Minibinder mutations against a Planctomycetota serine protease

The target was a serine protease from a Planctomycetota bacterium, possibly one domain of the full protein.

Target sequence: MNHLDAISAACGVLVDPDLNGPFRHRATAWQAAPGEWVTVWSDETPPGPHCQLIIAHSGAVSAISHWESEGPIAGFHADSAATSLPIAENELHKRQQVICVGYPSVIDHPAFSIHRGSLTPERYHPYLCPWIIRGHVALFSAEQAWLAGAGYHGMVGSPVVNHEGAVLGMLLDDQPAEPHVPPLSPFLRVTQ

Starting binder: RLKRLILKIMKRYLKEGKVNKEKKKYFSKMLGFSEEEIEEMAKIVKKLTDEEADEYLEKVYESK

Predicted structure:
Amino acid sequence: MNHLDAISAACGVLVDPDLNGPFRHRATAWQAAPGEWVTVWSDETPPGPHCQLIIAHSGAVSAISHWESEGPIAGFHADSAATSLPIAENELHKRQQVICVGYPSVIDHPAFSIHRGSLTPERYHPYLCPWIIRGHVALFSAEQAWLAGAGYHGMVGSPVVNHEGAVLGMLLDDQPAEPHVPPLSPFLRVTQ
Amino acid sequence: RLKRLILKIMKRYLKEGKVNKEKKKYFSKMLGFSEEEIEEMAKIVKKLTDEEADEYLEKVYESK
């Protein structure tokens, strides 16, 4: 079975069409149960009233509601995706092989210049392409872990899963390391 | 952290009376309450202020 299809089918992208400003790609989110979505949200304010979820596989655009946060993580209600991701039951271990699937912000990527002036969630959906990071857990603490893998812009909230497709954590903002240092991508642990 | 997030979400659903069978199953799995316990909490939370409901649910969660 192709775990990548199952993971991608559970993902979506939070966007802010901002009718009076630039269109924004805010985060990747994943469905933990039908209609129950989880993400990482680093802003002090919740999303504005126009923030919407693009369900990545279908392209459906959903309103969001019932936003709640606990530190850097947030949960919300929206339309259901085709699949949900279970939470991993086991502890992290060193060198555990993991996969992260997320949706980088193509708006900010020089190779994918798009015209923002009339961009809507429906027009943005065809540009969404899942980015797949295969790596291992390089190190971890009680709250945070680091994936040995390449950095990428805009994938905050992306699920980091084990070989069974169960969520170990969510990607944080990626800060490319020094050019001479191997890339480590931090993720927030959800199991402990 | 995740369990506390889900507890906040459950409180809101309980106050609004929007806890269907699917939601009870989700909260039961994630938080460790039985579906019967969730139904009882719904009756109690409905009678409480937001602050009282937070305090009640925190005590119930901690007693597990």
């Amino acid at each position: 079975m192709n775990h990548l299809d199952a993971i991608s089918a559970a993902c979506g992208v939070l966007v802010d069409p901002d009718l009076n400003g630039p269109f924004r790609h805010r985060a990747t989110a994943w469905q933990a149960a039908p209609g129950e979505w989880v993400t990482v949200w680093s802003d002090e304010t919740p999303p504005g009233p126009h923030c919407q979820l693009i369900i990545a596989h279908s392209g459906a655009v959903s309103a969001i509601s019932h936003w709640e946060s606990e530190g850097p993580i947030a949960g919300f209600h929206a339309d259901s995706a085709a699949t949900s991701l279970p939470i991993a039951e086991n502890e992290l271990h060193k060198r555990q092989q993991v996969i992260c699937v997320g949706y980088p912000s193509v708006i900010d990527h020089p190779a994918f210049s798009i015209h923002r002036g009339s961009l809507t969630p429906e027009r943005y959906h065809p540009y969404l392409c899942p980015w797949i990071i295969r790596g291992h857990v390089a190190l971890f603490s009680a709250e945070q872990a680091w994936l040995a893998g390449a950095g990428y812009h805009g994938m905050v909230g992306s699920p980091v899963v084990n070989h069974e497709g169960a969520v170990l954590g969510m990607l944080l903002d990626d800060q490319p390391a020094e050019p001479h240092v191997p890339p480590l991508s931090p993720f927030l642990r959800v199991t402990q | 952290r995740l369990k506390r997030l889900i507890l906040k979400i459950m409180k809101r659903y309980l106050k609004e009376g929007k806890v269907n069978k699917e939601k009870k199953k989700y909260f039961s799995k994630m938080l460790g309450f039985s579906e019967e316990e969730i139904e009882e909490m719904a009756k109690i939370v409905k009678k409480l202020t937001d602050e009282e409901a937070d305090e009640y649910l925190e005590k119930v969660y901690e007693s597990k």

Every structure and binding outcome here was predicted by computation, and none was measured.

1. The first variant changed L to Y at position 5, in the binder's first helix, where leucine lay against target E68, S69, E70, I73 and A74. The result was a large predicted loss against the starting design, which remained the incumbent. The variant could not be placed reliably on the target, perhaps because tyrosine was too bulky for the site.

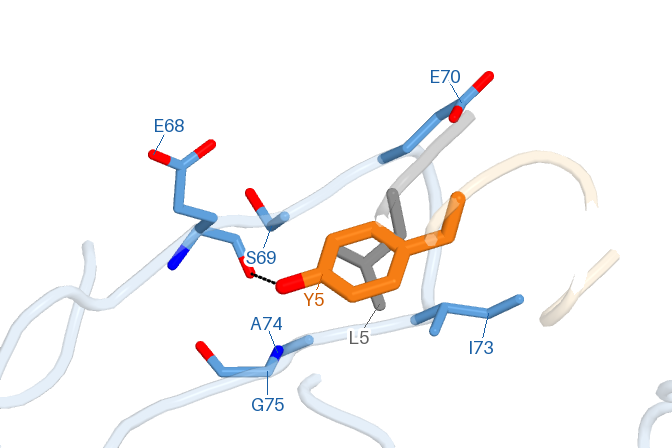
L to Y at position 5, with the old side chain gray, the new one orange and target residues, including E68, I73 and A74, blue. Dashes in these pictures mark polar contacts in a single prediction; the description keeps to bonds found in a majority of the models.

2. K to H at position 8 replaced a first-helix lysine that touched target E68, hydrogen-bonded to the S69 backbone and formed a salt bridge with E70. The mutation was predicted to impair binding. No dependable binding position emerged. Shorter and mostly uncharged, histidine probably suited this acidic patch less well.

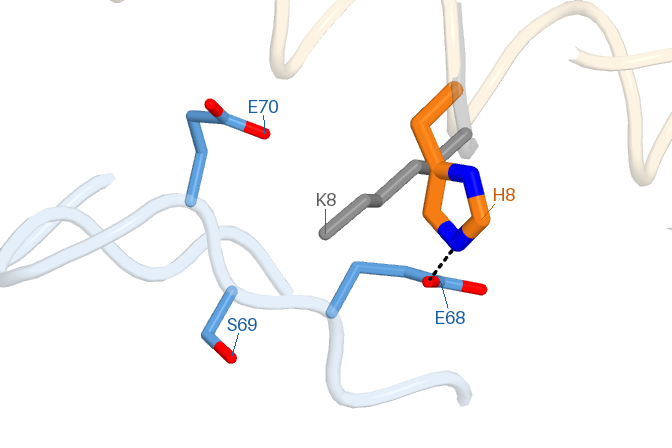
K to H at position 8, beside target E68, S69 and E70.

3. In the second helix, K to N at position 25 was paired with M to R at position 30. Binder K25 had no lasting target contact, while M30 rested on target I87. Predicted binding was essentially unchanged, and neither mutation was kept. N25 also lacked a steady partner, and R30 still met I87, plausibly through the hydrocarbon part of its side chain.

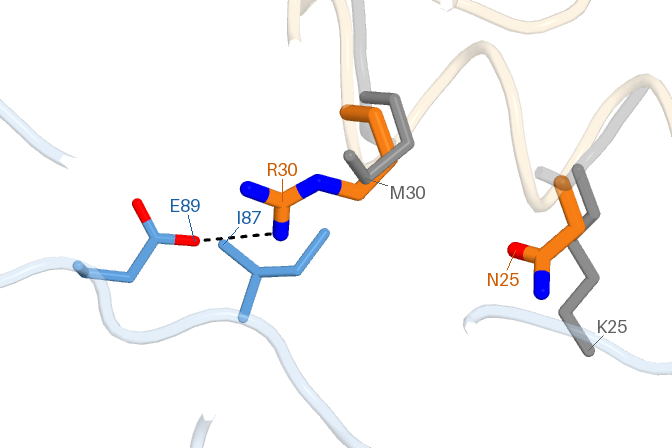
M to R at position 30 and K to N at position 25, with target I87 and E89.

4. This variant combined Y to R at position 13, in the first helix, with K to N at position 23, in the second. Binder Y13 hydrogen-bonded to target E36, while K23 formed a salt bridge with E36 and bonded to the backbone of target P34. The prediction was about level, so the incumbent stayed. R13 made a salt bridge with E36 and touched target H66, and N23 simply leaned on E36. The new charge pair may have offset the lost one.

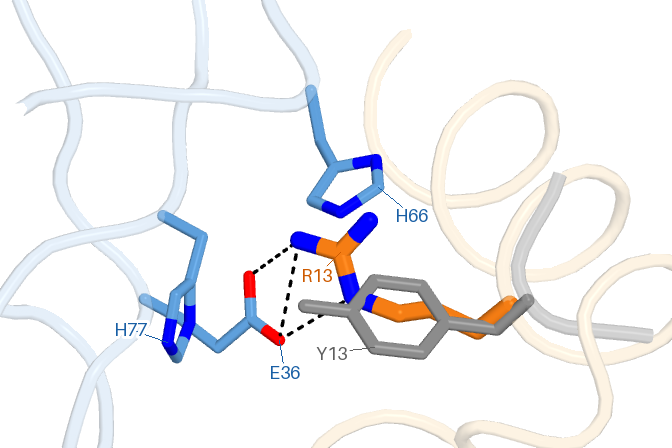
Y to R at position 13, near target E36, H66 and H77.

5. R to M at position 1 came with L to S at position 31. Binder R1, in the N-terminal loop, touched target E70, P72 and I73 and formed a salt bridge with E143; L31, in the second helix, had no steady target contact. Neither a gain nor a loss was predicted, and both mutations were dropped. M1 kept the packing without the salt bridge, while binder R4 gained a bridge to E70 and binder E16 and K23 lost hydrogen bonds. These shifts may have roughly cancelled.

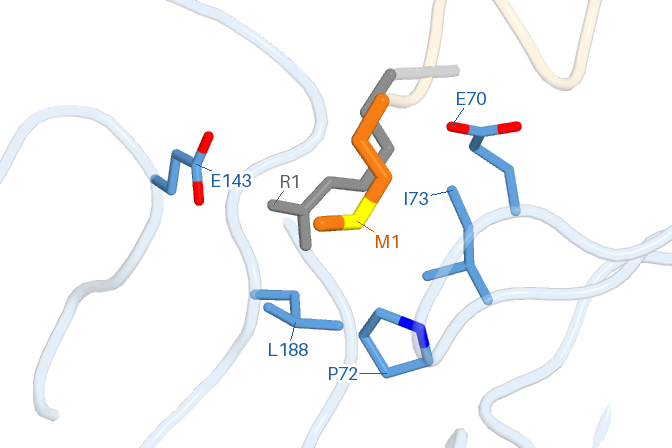
R to M at position 1, with target E70, P72, I73 and E143.

6. R to K at position 1 exchanged the same arginine, which met target E70, P72, I73 and E143, for another positive residue. Predicted binding held about steady, leaving the incumbent in place. K1 preserved the E143 salt bridge but no longer reached I73, suggesting that this particular contact mattered little.

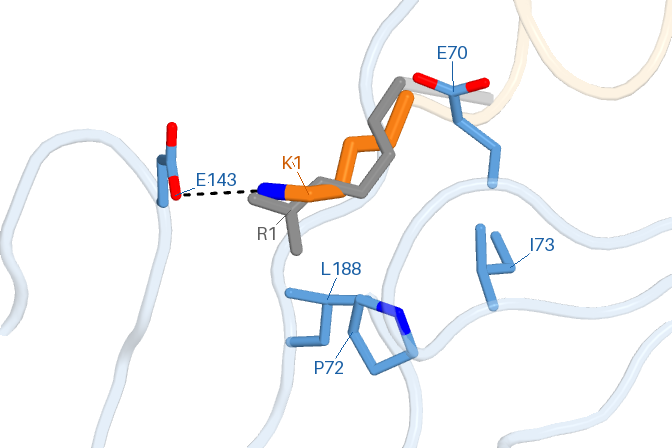
R to K at position 1, with target E70, P72, I73 and E143.

7. R to M at position 1 was combined with K to M at position 23, replacing the binder residues that formed salt bridges with target E143 and E36, respectively. A large predicted gain made this variant the incumbent. M1 lay against target E70, P72, I73 and now L188, and M23 settled on target A33. Binder R12 switched its salt bridge from target E68 to E36, binder I9 also moved onto E36, and binder K29 paired with target E89. Added nonpolar packing and rearranged charge pairs may explain the gain, but neither mutation was tested alone.

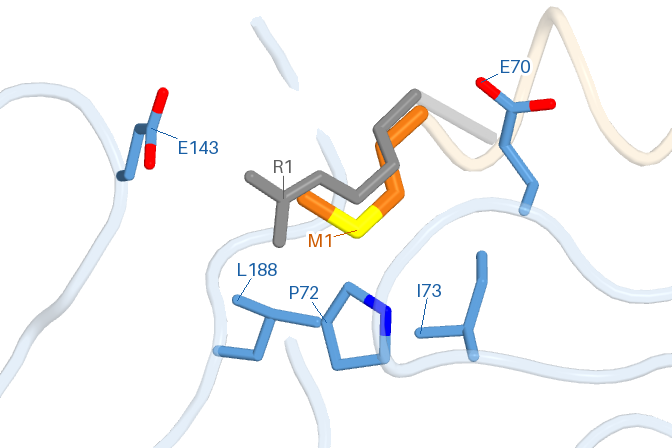
R to M at position 1, among target E70, P72, I73 and L188.

8. M to V at position 1 shortened the side chain lying across target E70, P72, I73 and L188. The mutation was predicted to be roughly neutral and was not carried forward. V1 retained only E70 and I73, and binder K29 lost its bridge to target E89, so the missing contacts seemed dispensable.

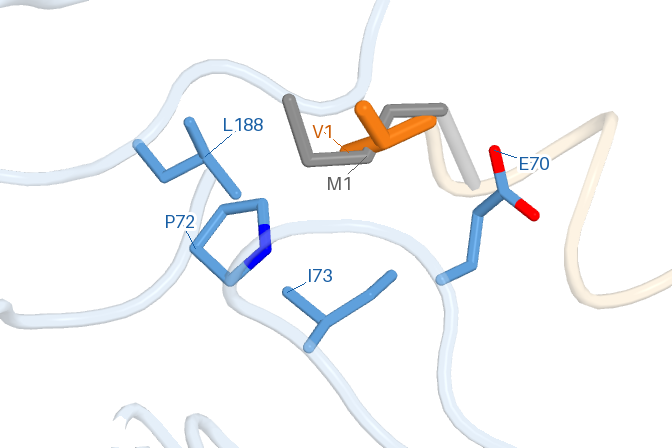
M to V at position 1, beside target E70, P72, I73 and L188.

9. R to H at position 4, in the first helix, accompanied M to D at position 30. The old residues touched target E70 and I87, respectively. Together the mutations were predicted to impair binding severely, and the binder's placement became uncertain. Removing a positive charge near E70 or putting a carboxylate against nonpolar I87 could each have contributed.

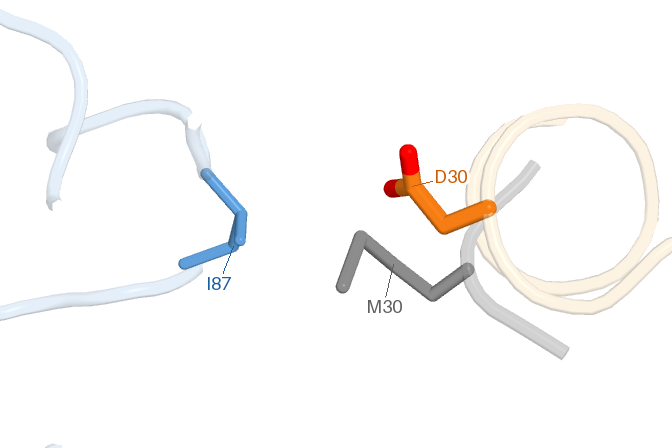
M to D at position 30, near target I87, with the variant overlaid on the incumbent's pose.

10. Y to M at position 13 removed the ring and hydroxyl that lay against target E36 and hydrogen-bonded to it. A large predicted loss followed. M13 only grazed E36, and binder I9 lost contact with it. Arginine had been tolerated here in an earlier paired variant, so the position probably needed a hydrogen-bond donor, which methionine's side chain lacks.

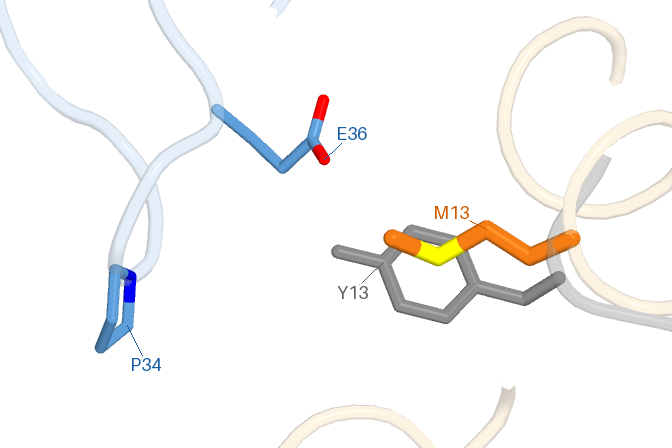
Y to M at position 13, with target P34 and E36.

11. R to E at position 12 reversed the charge of a first-helix residue that formed a salt bridge with target E36 and touched H66. Predicted binding fell sharply. E12 kept neither contact and sat near target E68, making repulsion between carboxylates, along with the missing bridge, a likely cause.

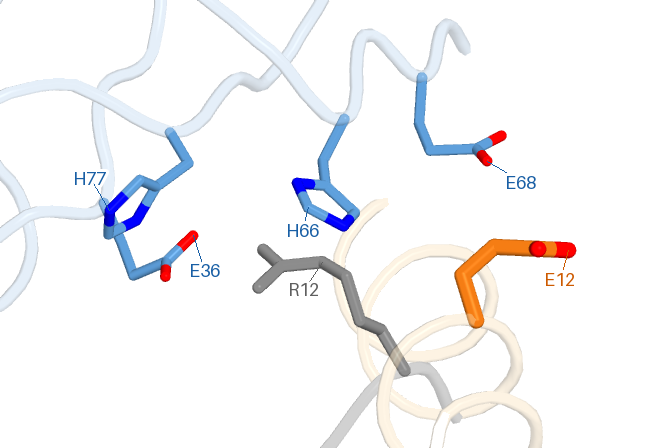
R to E at position 12, among target E36, H66, E68 and H77.

12. R to Y at position 4 was paired with E to I at position 16, both in the first helix. Binder R4 rested on target E70, whereas E16 only brushed target H66. The pair brought a large predicted loss. With no reliable model of the complex, the cause stayed unclear, though lost positive charge near E70 was again a candidate.

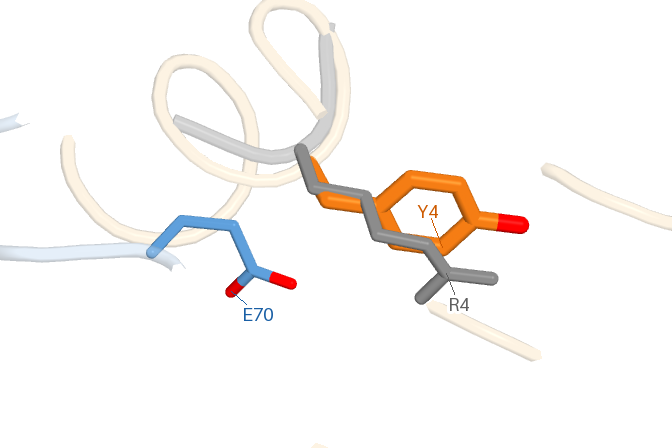
R to Y at position 4, beside target E70.

13. L to H at position 5 replaced a leucine that, in the incumbent, nestled among target V38, E68, E70, I73, A74 and G75. This was predicted to impair binding greatly. The variant had no well-defined placement. As with tyrosine, a rigid ring bearing polar atoms probably fitted poorly where an aliphatic side chain had sat snugly.

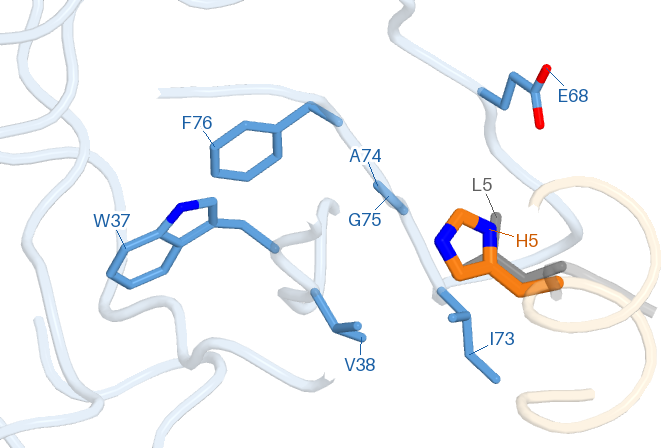
L to H at position 5, with target V38, E68, I73, A74 and G75.

14. I to Q at position 9 put a polar amide into the first helix where isoleucine had pressed against target E36. The predicted loss was large. Q9 made only glancing contact with target E36, W37 and G75, and binder L5 came away from target E70 and I73. The branched, nonpolar isoleucine may have helped seat this stretch of helix.

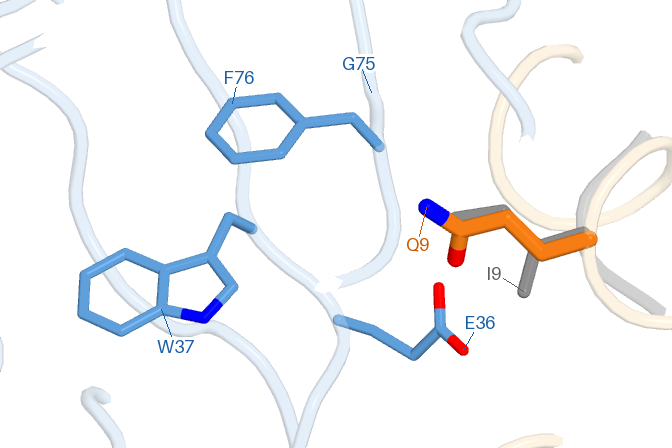
I to Q at position 9, near target E36, W37, G75 and F76.

15. R to N at position 4 came with K to S at position 21. Binder R4 touched target E70, and K21, in the second helix, had no consistent target partner. Predicted binding was far weaker. N4 still met E70, and binder M23 lost target A33, modest shifts that did not readily explain the outcome. Every variant lacking R4 had fared badly, hinting that its charge mattered, but each also carried another mutation.

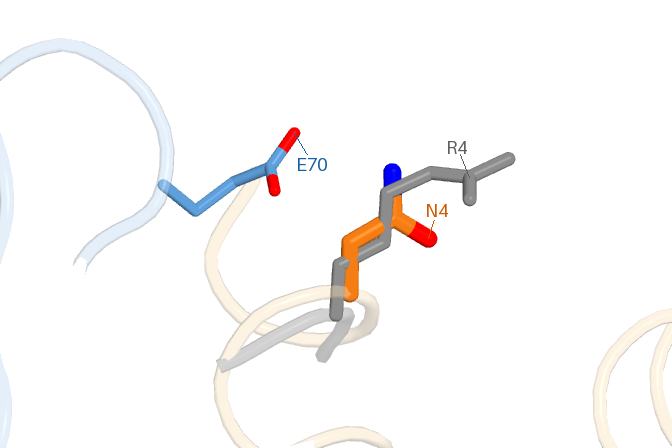
R to N at position 4, beside target E70.

16. Y to F at position 26 removed the hydroxyl from a second-helix ring resting on target A33. The mutation was predicted to improve binding, and the variant became the incumbent. F26 touched target A32 as well as A33. A wholly nonpolar ring probably suited these alanines better, with no hydroxyl to strip of water.

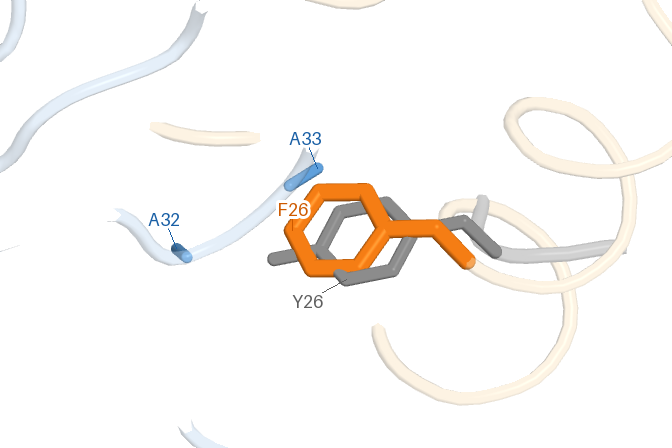
Y to F at position 26, with target A32 and A33.

The best design carried R to M at position 1, K to M at position 23 and Y to F at position 26. It showed a large predicted gain over the start, with a confidently modelled interface.

Final binder: MLKRLILKIMKRYLKEGKVNKEMKKFFSKMLGFSEEEIEEMAKIVKKLTDEEADEYLEKVYESK

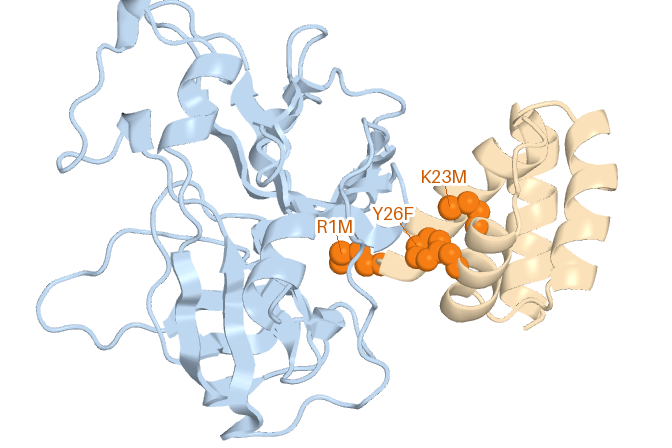
The final complex, with the target pale blue, the binder pale orange and the side chains changed from the start as orange spheres.

For this target, the predictions favored a first helix with aliphatic L5 seated near target V38 and I73 to G75, and I9 beside it. Around these, the target's glutamates called for positive or hydrogen-bonding partners: binder K8 for E70, and binder R12 and Y13 for E36. Binder R4 also seemed worth keeping, on less direct evidence. The flanks of the best design were largely nonpolar, with binder L2 against target I73, I87 and V190, F26 on target A32 and A33, and M30 on I87, where arginine was also tolerated. Methionines at binder positions 1 and 23 were favored as a pair, although position 1 accepted several side chains. The predictions argued against polar rings at position 5, histidine at 8, glutamine at 9, negative charge at 12 and a side chain unable to donate a hydrogen bond at 13.